# Changing a nanobody against a glutamine amidotransferase

The target, glutamine amidotransferase from Campylobacter sputorum (possibly one domain of it): MKKIAITQRLYKNTNYYEIRECLDINWAVLFNEINCIPIVLMCEFDIEKIYESLQFQGVILSGGNDLFSQSGDELSKKRDDFEKKLIEFCIKREIPLLGVCRGMQVIAEFFGSTFKEISNQVNIRHKLEVSPNSKYFDELSKIESVNSYANFFIDTLSDELMLSAKSDNIIRAIEHKEHKILGIMWHSERENPPSKAQNLLIKSFF

The starting nanobody: QVQLQESGGGLVQPGGSLRLSCAASGTISKYAAMGWYRQAPGKERELVASITGRGSTNYAESVEGRFTISRDNVKNTLYLQMNSLKPEDTAMYYCRDKAFDSWGQGTQVTVSS

Modelled complex:
């Protein structure tokens, strides 16, 4: 079974000062469906030490917190710092990297993309228009529809990235032209029942 | 954390030129994008120019053809060559490193006769 590292969202306790990390429990369902072992990363722990011991074969940047550039929030800054180091780590080591929702956004920002806010995109389903030149055309084309829970979307796409899929002229998936990096704006872990086509995309990517 | 320090601003007459520099305290990422931003009094900070890790550049319409962004990864420095300066280019100019989400302190550019 392949070992896939995954990042967590940050959560501040409302009753006393404490910062926690957490993941949607549906990630475990997804990892079981794709037959992969999750390695949950803690943002304060050294990425090099985990990699030296566990030799993970892929990385997922999960959803959650806004980017620091969107909110100015301290937790967003802390998470951005960790995930941008992780992006560079994956590039240097040629480790496949998948960004989910926020994870796609932090990848896009790292490479120089800009964002805009678009209303009425929460709790809606969309059919994908898949780019013919995408390396993932076959897998993406099997996906009937995707969910949407975001308010920020790519406005200008970096020249280093390529459009993989869109809906209503909104970018829903991106890939890097040279590195094995894929970003999706939907949450495959939140599909109920699980989507075989969406999970196949993730499984085949790793 | 990488610290960024801008320099090269100043007072210049319309039509003049300035070269801004942004020195980093450590090694900048060769993969992440970098950019120059500006903020005039009473306005929001706006992107002026950006450069990707591979050297692809993008410019705001208002400066295209007049400004040139470049980076020197050996010296860990980002540059902005500003030619044919206009009064509307008057602003505080900031550099940004997308890898570490870092901003500099800014350097003032004032274009007036």
């Amino acid at each position: 079974m392949k070992k896939i590292a995954i990042t967590q969202r940050l959560y501040k306790n409302t009753n006393y000062y404490e910062i926690r990390e957490c993941l949607d429990i549906n990630w475990a369902v997804l990892f079981n469906e794709i037959n992969c072992i999750p390695i949950v990363l803690m943002c304060e722990f050294d990425i090099e030490k985990i990699y030296e011991s566990l030799q993970f074969q892929g990385v997922i940047l999960s959803g959650g917190n806004d980017l620091f550039s969107q909110s100015g929030d301290e937790l967003s800054k802390k998470r951005d710092d960790f995930e941008k180091k992780l992006i560079e780590f994956c590039i240097k080591r040629e480790i496949p990297l998948l960004g989910v929702c926020r994870g796609m956004q932090v990848i896009a920002e790292f490479f120089g993309s800009t964002f805009k806010e678009i209303s009425n995109q929460v709790n809606i389903r969309h059919k994908l228009e898949v780019s013919p030149n995408s390396k993932y055309f076959d897998e993406l084309s099997k996906i009937e529809s995707v969910n949407s829970y975001a308010n920020f979307f790519i406005d200008t796409l970096s020249d280093e990235l390529m459009l993989s899929a869109k809906s209503d002229n909104i970018i829903r998936a991106i890939e890097h032209k040279e590195h094995k990096i894929l970003g999706i704006m939907w949450h495959s872990e939140r599909e109920n029942p699980p989507s075989k086509a969406q999970n196949l995309l993730i499984k085949s990517f790793f | 954390q990488v610290q960024l320090q801008e320099s090269g601003g100043g007072l210049v007459q319309p039509g003049g030129s300035l070269r801004l520099s942004c020195a980093a305290s450590g090694t900048i990422s060769k993969y992440a994008a970098m950019g120059w931003y500006r903020q005039a009094p009473g306005k929001e900070r706006e992107l002026v120019a950006s450069i990707t890790g591979r050297g692809s550049t993008n410019y705001a319409e208002s400066v295209e053809g007049r400004f040139t962004i470049s980076r020197d990864n050996v010296k860990n420095t980002l540059y902005l060559q500003m030619n044919s300066l206009k009064p509307e280019d008057t602003a505080m100019y900031y550099c940004r490193d997308k890898a570490f989400d870092s901003w500099g302190q800014g350097t003032q550019v004032t274009v007036s006769s």

The site spans a helical patch around target Lys84, Glu88 and Phe110, and acidic loops carrying target Asp159, Glu160 and Glu178. The nanobody's binding loops CDR1 and CDR3 meet the helices, while CDR2 faces the acidic loops. Numbering is sequential along each chain, and every change is in the binder. All structures and binding effects here are computed, not measured.

## Ser29Met and Arg96Phe

What do two hydrophobic replacements, Ser29Met in CDR1 and Arg96Phe in CDR3, bring? A large predicted loss, with no reliable placement of the nanobody. Methionine lacks the hydroxyl with which binder Ser29 hydrogen-bonds to target Glu88. Binder Arg96 only grazes target Ser69 and Glu109, but either change could be responsible.

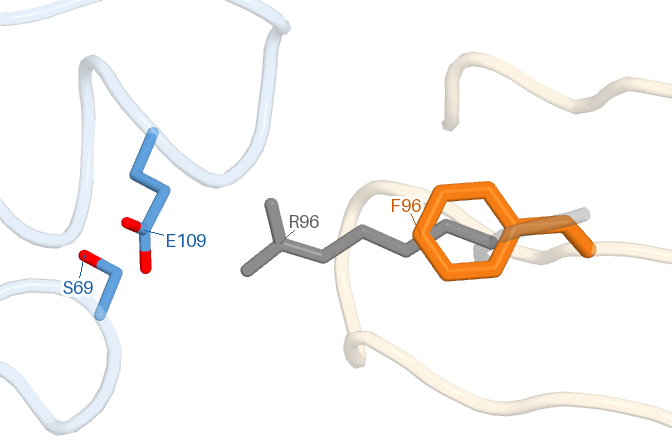
Arg96Phe near target Ser69 and Glu109, with the old side chain gray, the new one orange and target residues blue. Here and below, any dashes link polar atoms that lie close in one sampled model; the description keeps to bonds found in a majority of the models.

## Arg54Leu and Phe100Tyr

How does Arg54Leu in CDR2 fare with Phe100Tyr in CDR3? The predicted loss is large, and the pose becomes uncertain. Leucine cannot replace binder Arg54's salt bridge to target Glu178. That seems the likelier cost, since binder Phe100 bonds to target Lys77 through its backbone, which tyrosine shares.

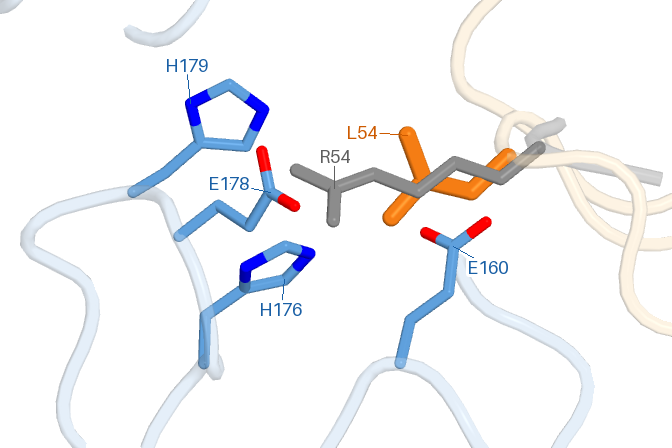
Arg54Leu beside target Glu160 and Glu178.

## Ser29Asp and Tyr31His

What if CDR1 takes Ser29Asp and Tyr31His? A large predicted loss follows, without a dependable pose. Aspartate would put negative charge beside target Glu88, the serine's partner. Histidine offers less surface than binder Tyr31, which lies against target Glu88, Ile91, Lys92 and Phe110.

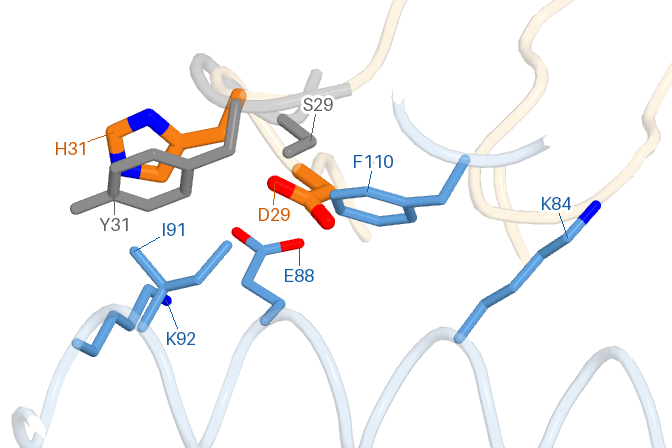
Ser29Asp and Tyr31His laid onto the earlier pose, near target Glu88, Ile91 and Phe110.

## Ala32Ser and Asp101Gly

Where do Ala32Ser in CDR1 and Asp101Gly in CDR3 lead? To a predicted loss and an unsettled pose. Removing binder Asp101 should ease repulsion from target Asp80 and Glu109. Glycine may loosen the loop, however, and polar serine may suit target Phe110 less than alanine does.

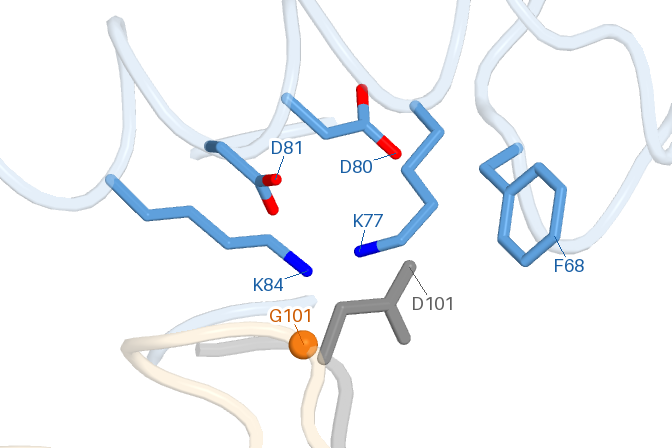
Asp101Gly near target Asp80, Asp81 and Lys84.

## Thr52His and Arg54Lys

How does CDR2 respond to Thr52His and Arg54Lys? With a large predicted loss, leaving the placement in doubt. Binder Thr52 hydrogen-bonds to target Glu160, and a bulkier histidine may not fit. Lysine keeps the charge facing target Glu178 but lacks arginine's broad hydrogen-bonding tip.

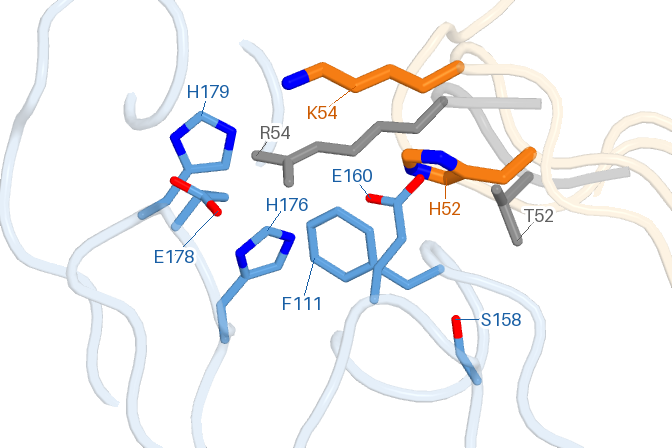
Thr52His and Arg54Lys overlaid on the earlier pose, by target Glu160 and Glu178.

## Asn58Arg and Arg96Lys

What comes of Asn58Arg in CDR2 with Arg96Lys in CDR3? A predicted gain, so both carry forward in the best design so far. Binder Asn58 has no steady contact, whereas arginine rests on target Thr156, hydrogen-bonds to the backbone of target Leu157 and forms a salt bridge with target Asp159.

Binder Lys96 makes no lasting contact, and binder Asp101 gains a salt bridge to target Lys84. Arginine's long reach into the acidic loop probably explains the gain, though the changes are not tested separately.

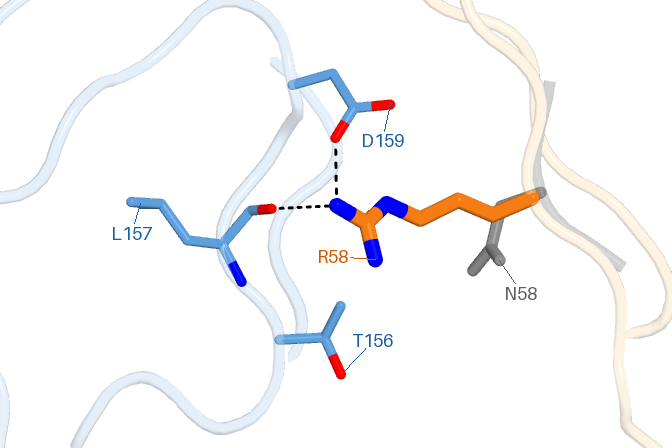
Asn58Arg with target Thr156, Leu157 and Asp159.

## Ala32Met and Lys98Gln

What happens on adding Ala32Met in CDR1 and Lys98Gln in CDR3? The design takes a large predicted loss. Methionine still touches target Phe110, but glutamine gives up lysine's contact with that ring. Backbone hydrogen bonds appear from binder Gln98 to target Lys84 and from binder Phe100 to target Lys77, so the contacts do not readily explain so large a drop.

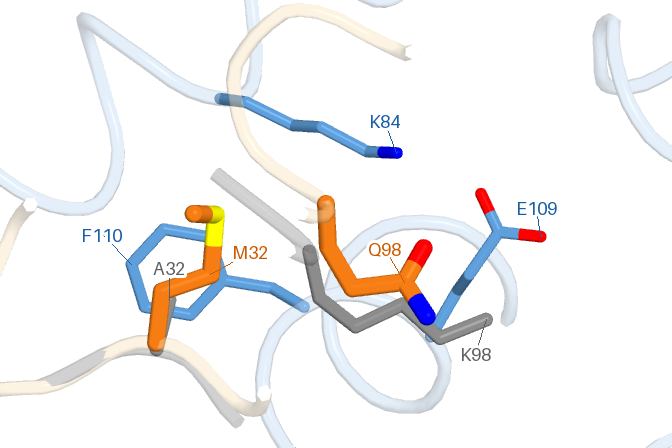
Ala32Met and Lys98Gln around target Lys84, Glu109 and Phe110.

## Lys96Arg and Lys98Phe

What do Lys96Arg and Lys98Phe do within CDR3? They give a predicted gain and become part of the best design so far. The restored binder Arg96 forms a salt bridge with target Glu109, despite the nearby positive charge of target Lys84.

Where binder Lys98 touches only target Phe110, phenylalanine covers target Glu109, Phe110 and Gly112, and its backbone bonds to target Lys84. A flat ring plausibly suits this surface, though both changes may contribute.

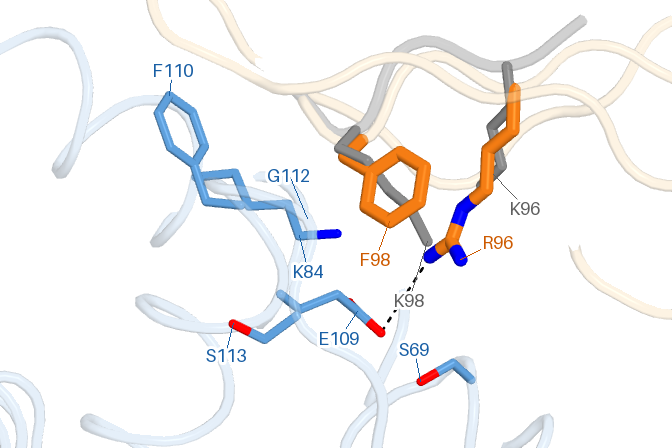
Lys96Arg and Lys98Phe among target Lys84, Glu109, Phe110 and Gly112.

## Tyr31Phe and Gly53Asp

How do Tyr31Phe in CDR1 and Gly53Asp in CDR2 turn out? As a large predicted loss, with no trustworthy pose. Phenylalanine keeps the ring that meets the helical patch, so suspicion falls on aspartate. The backbone of binder Gly53 bonds to target Glu160, which would likely repel an acid.

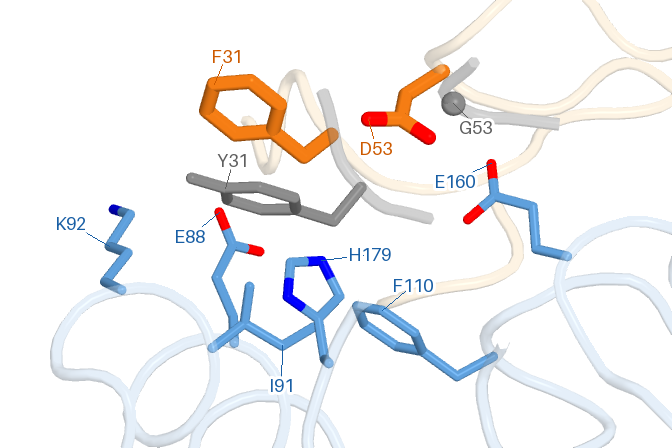
Tyr31Phe and Gly53Asp set on the earlier pose, near target Ile91, Phe110 and Glu160.

## Ser56Glu and Phe98Ser

What about Ser56Glu in CDR2 with Phe98Ser in CDR3? The result is a predicted loss. Glutamate still touches target Asp159 but forfeits serine's hydrogen bond and brings a like charge. Binder Ser98 keeps contact with target Lys84 and Phe110 and bonds to the backbone of target Glu109, while binder Asp101 now rests against target Asp80. The ring's wider coverage is gone, which may add to the cost.

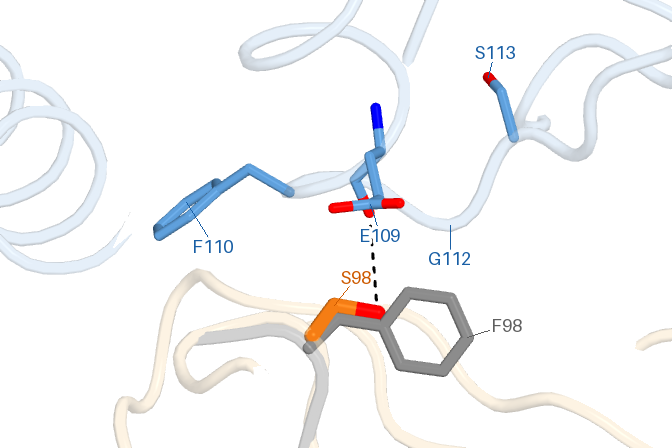
Phe98Ser beside target Glu109, Phe110 and Gly112.

## Tyr31Met and Arg54Lys

Which way do Tyr31Met and Arg54Lys move the design? Toward a large predicted loss and an unclear pose. Flexible methionine may cover target Ile91 and Phe110 less well than tyrosine, and lysine may not reproduce arginine's fit against target Glu160 and Glu178.

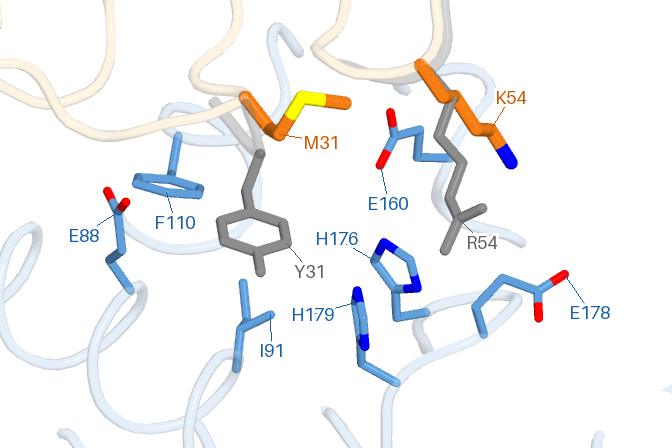
Tyr31Met and Arg54Lys laid onto the earlier pose, near target Ile91, Phe110, Glu160 and Glu178.

## Tyr31Pro and Arg96Leu

What is the effect of Tyr31Pro with Arg96Leu? The pair brings a large predicted loss, and the nanobody cannot be placed with confidence. Proline removes the ring from the helical patch and may bend CDR1, while leucine cannot form the salt bridge to target Glu109.

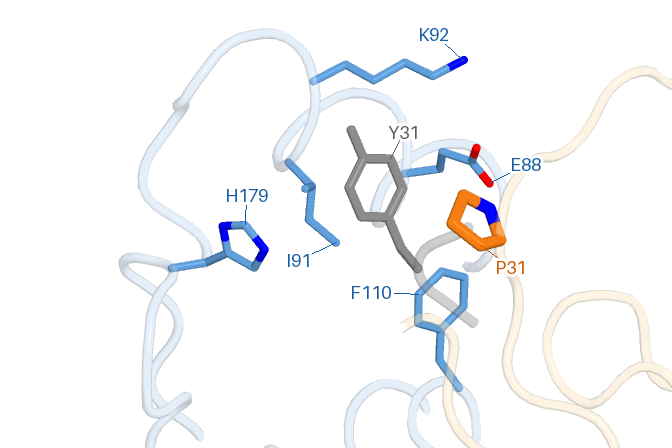
Tyr31Pro overlaid on the earlier pose, by target Glu88, Ile91 and Phe110.

## Gly53Arg and Ala99Val

How does Gly53Arg in CDR2 combine with Ala99Val in CDR3? They produce a large predicted loss and a doubtful pose. Arginine's charge complements target Glu160, but the backbone bond there may depend on glycine's small size or flexibility. Binder Ala99 only brushes target Lys84 and Phe110, leaving valine's role unclear.

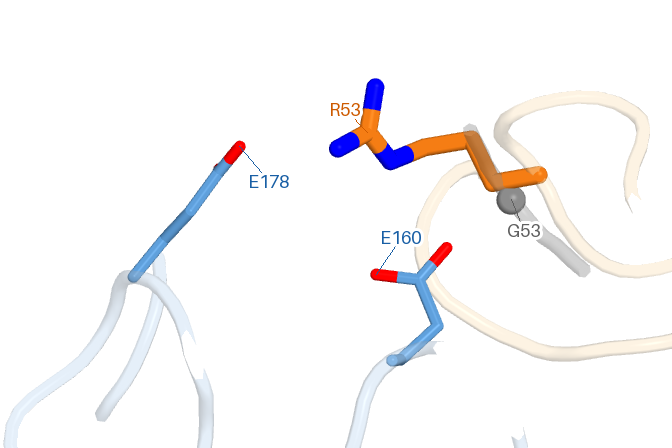
Gly53Arg near target Glu160 and Glu178.

## Ser29Lys and Thr52Glu

What do the new charges of Ser29Lys and Thr52Glu do? They cause a large predicted loss, and no firm pose emerges. The hydroxyls that bond to target Glu88 and Glu160 both disappear. Lysine could in principle pair with the former, but glutamate would probably repel the latter.

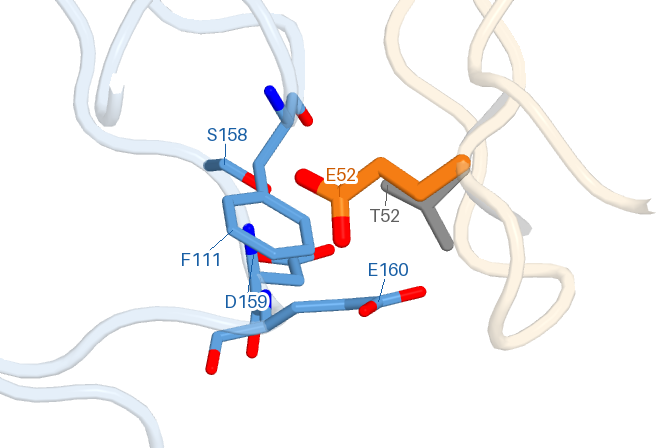
Thr52Glu set on the earlier pose, near target Asp159 and Glu160.

## Tyr31Trp and Ala99Tyr

What follows from adding aromatic bulk through Tyr31Trp and Ala99Tyr? A predicted tie, so neither is carried forward. Tryptophan keeps contact with target Glu88, Ile91 and Phe110 but not Lys92. Binder Tyr99 reaches well beyond alanine, lying against target Lys84, Lys85, Glu88 and Phe110 and hydrogen-bonding to that glutamate.

Losses elsewhere may offset this. Binder Phe98 leaves target Phe110, and binder Asp101 loses its salt bridge to target Lys84, although binder Arg96 also escapes that lysine's like charge.

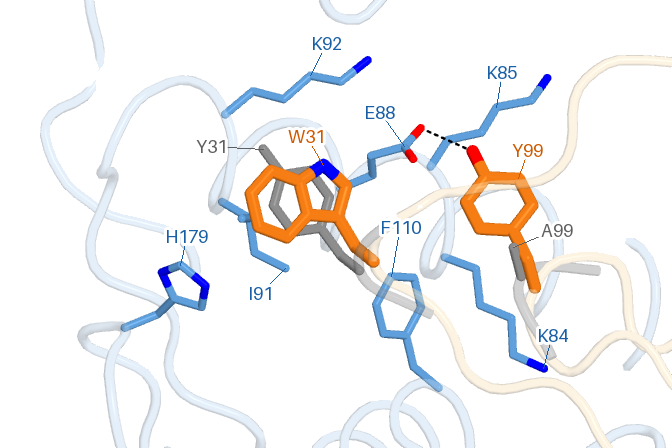
Tyr31Trp and Ala99Tyr among target Lys84, Glu88, Ile91 and Phe110.

## Gly53Lys and Ala99Asp

Where do Gly53Lys and Ala99Asp leave the design? At a large predicted loss, its placement unresolved. Lysine may disturb the backbone bond to target Glu160, as suspected for aspartate and arginine at this position. Binder Asp99 would also put a charge near target Phe110's nonpolar ring.

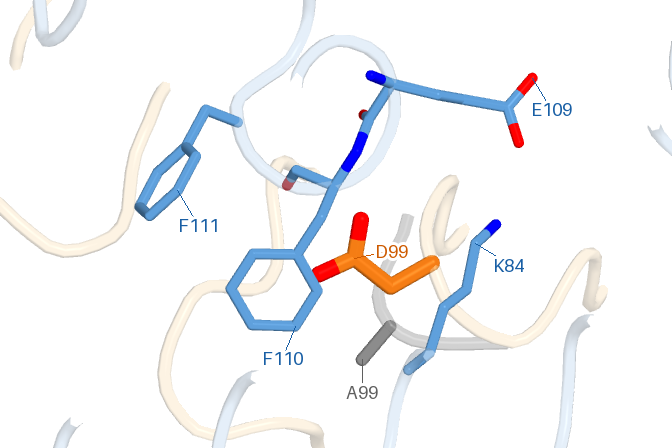
Ala99Asp laid onto the earlier pose, near target Lys84, Glu109 and Phe110.

## Arg54Glu and Asp101Ser

How do Arg54Glu and Asp101Ser affect the interface? There is a large predicted loss, with little confidence in the pose. Glutamate would face target Glu160 and Glu178 with a like charge. Serine removes binder Asp101's repulsion from target Asp80, Asp81 and Glu109, but also its salt bridge to target Lys84.

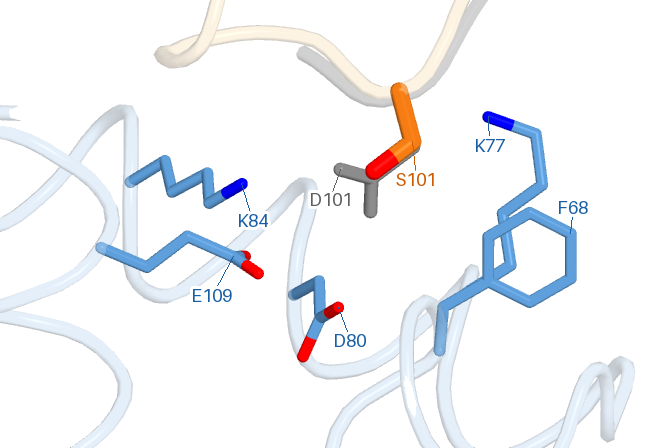
Asp101Ser overlaid on the earlier pose, by target Phe68, Asp80 and Lys84.

## Thr52Leu and Phe98Leu

What do two leucines, Thr52Leu and Phe98Leu, deliver? A large predicted loss and no convincing pose. The first cannot make threonine's hydrogen bond to target Glu160. The second stays hydrophobic but may cover target Glu109, Phe110 and Gly112 less well than a ring.

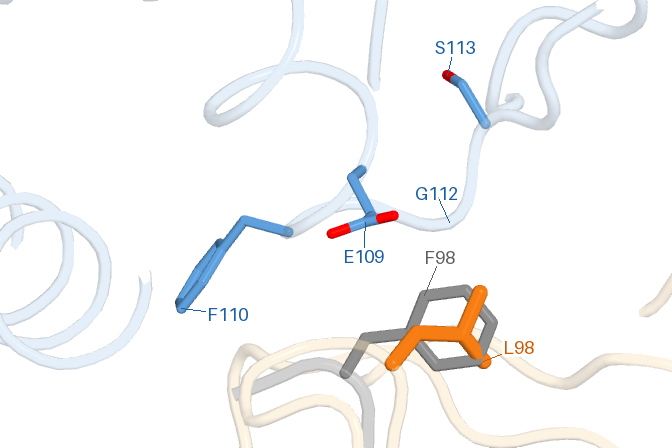
Phe98Leu beside target Glu109, Phe110 and Gly112.

## The resulting nanobody

The best design overall: QVQLQESGGGLVQPGGSLRLSCAASGTISKYAAMGWYRQAPGKERELVASITGRGSTRYAESVEGRFTISRDNVKNTLYLQMNSLKPEDTAMYYCRDFAFDSWGQGTQVTVSS

It differs from the start by Asn58Arg and Lys98Phe, with binder position 96 back at arginine. The predicted gain over the start is large, and the modelled interface is moderately confident.

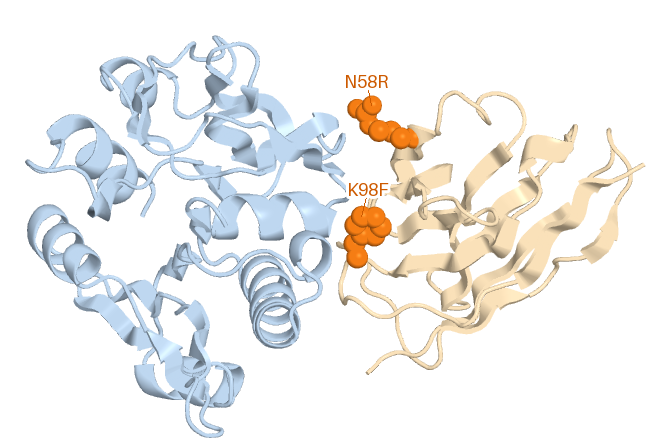
The final complex, target pale blue and binder pale orange, with Asn58Arg and Lys98Phe as orange spheres.

## What this target wants from a binder

Along the acidic loops, the predictions favor binder arginines at 54 and 58, facing target Glu178 and Asp159. They also favor small hydroxyl side chains at binder 52 and 56, and glycine at 53, whose backbone bonds to target Glu160.

On the helical patch, they favor aromatic rings at binder 31 and 98 around target Phe110, with binder Ala32 against that residue and binder Ala33 bonded to its backbone. Binder Ser29, Arg96 and Asp101 supply polar partners for target Glu88, Glu109 and Lys84, respectively.

The predictions argue against acids in CDR2, replacing binder Gly53, enlarging binder Ser29 or Thr52, and giving up either ring. Extra aromatic bulk at binder 31 and 99 brings no net predicted benefit. Because the changes come in pairs, each preference for a single position remains an inference.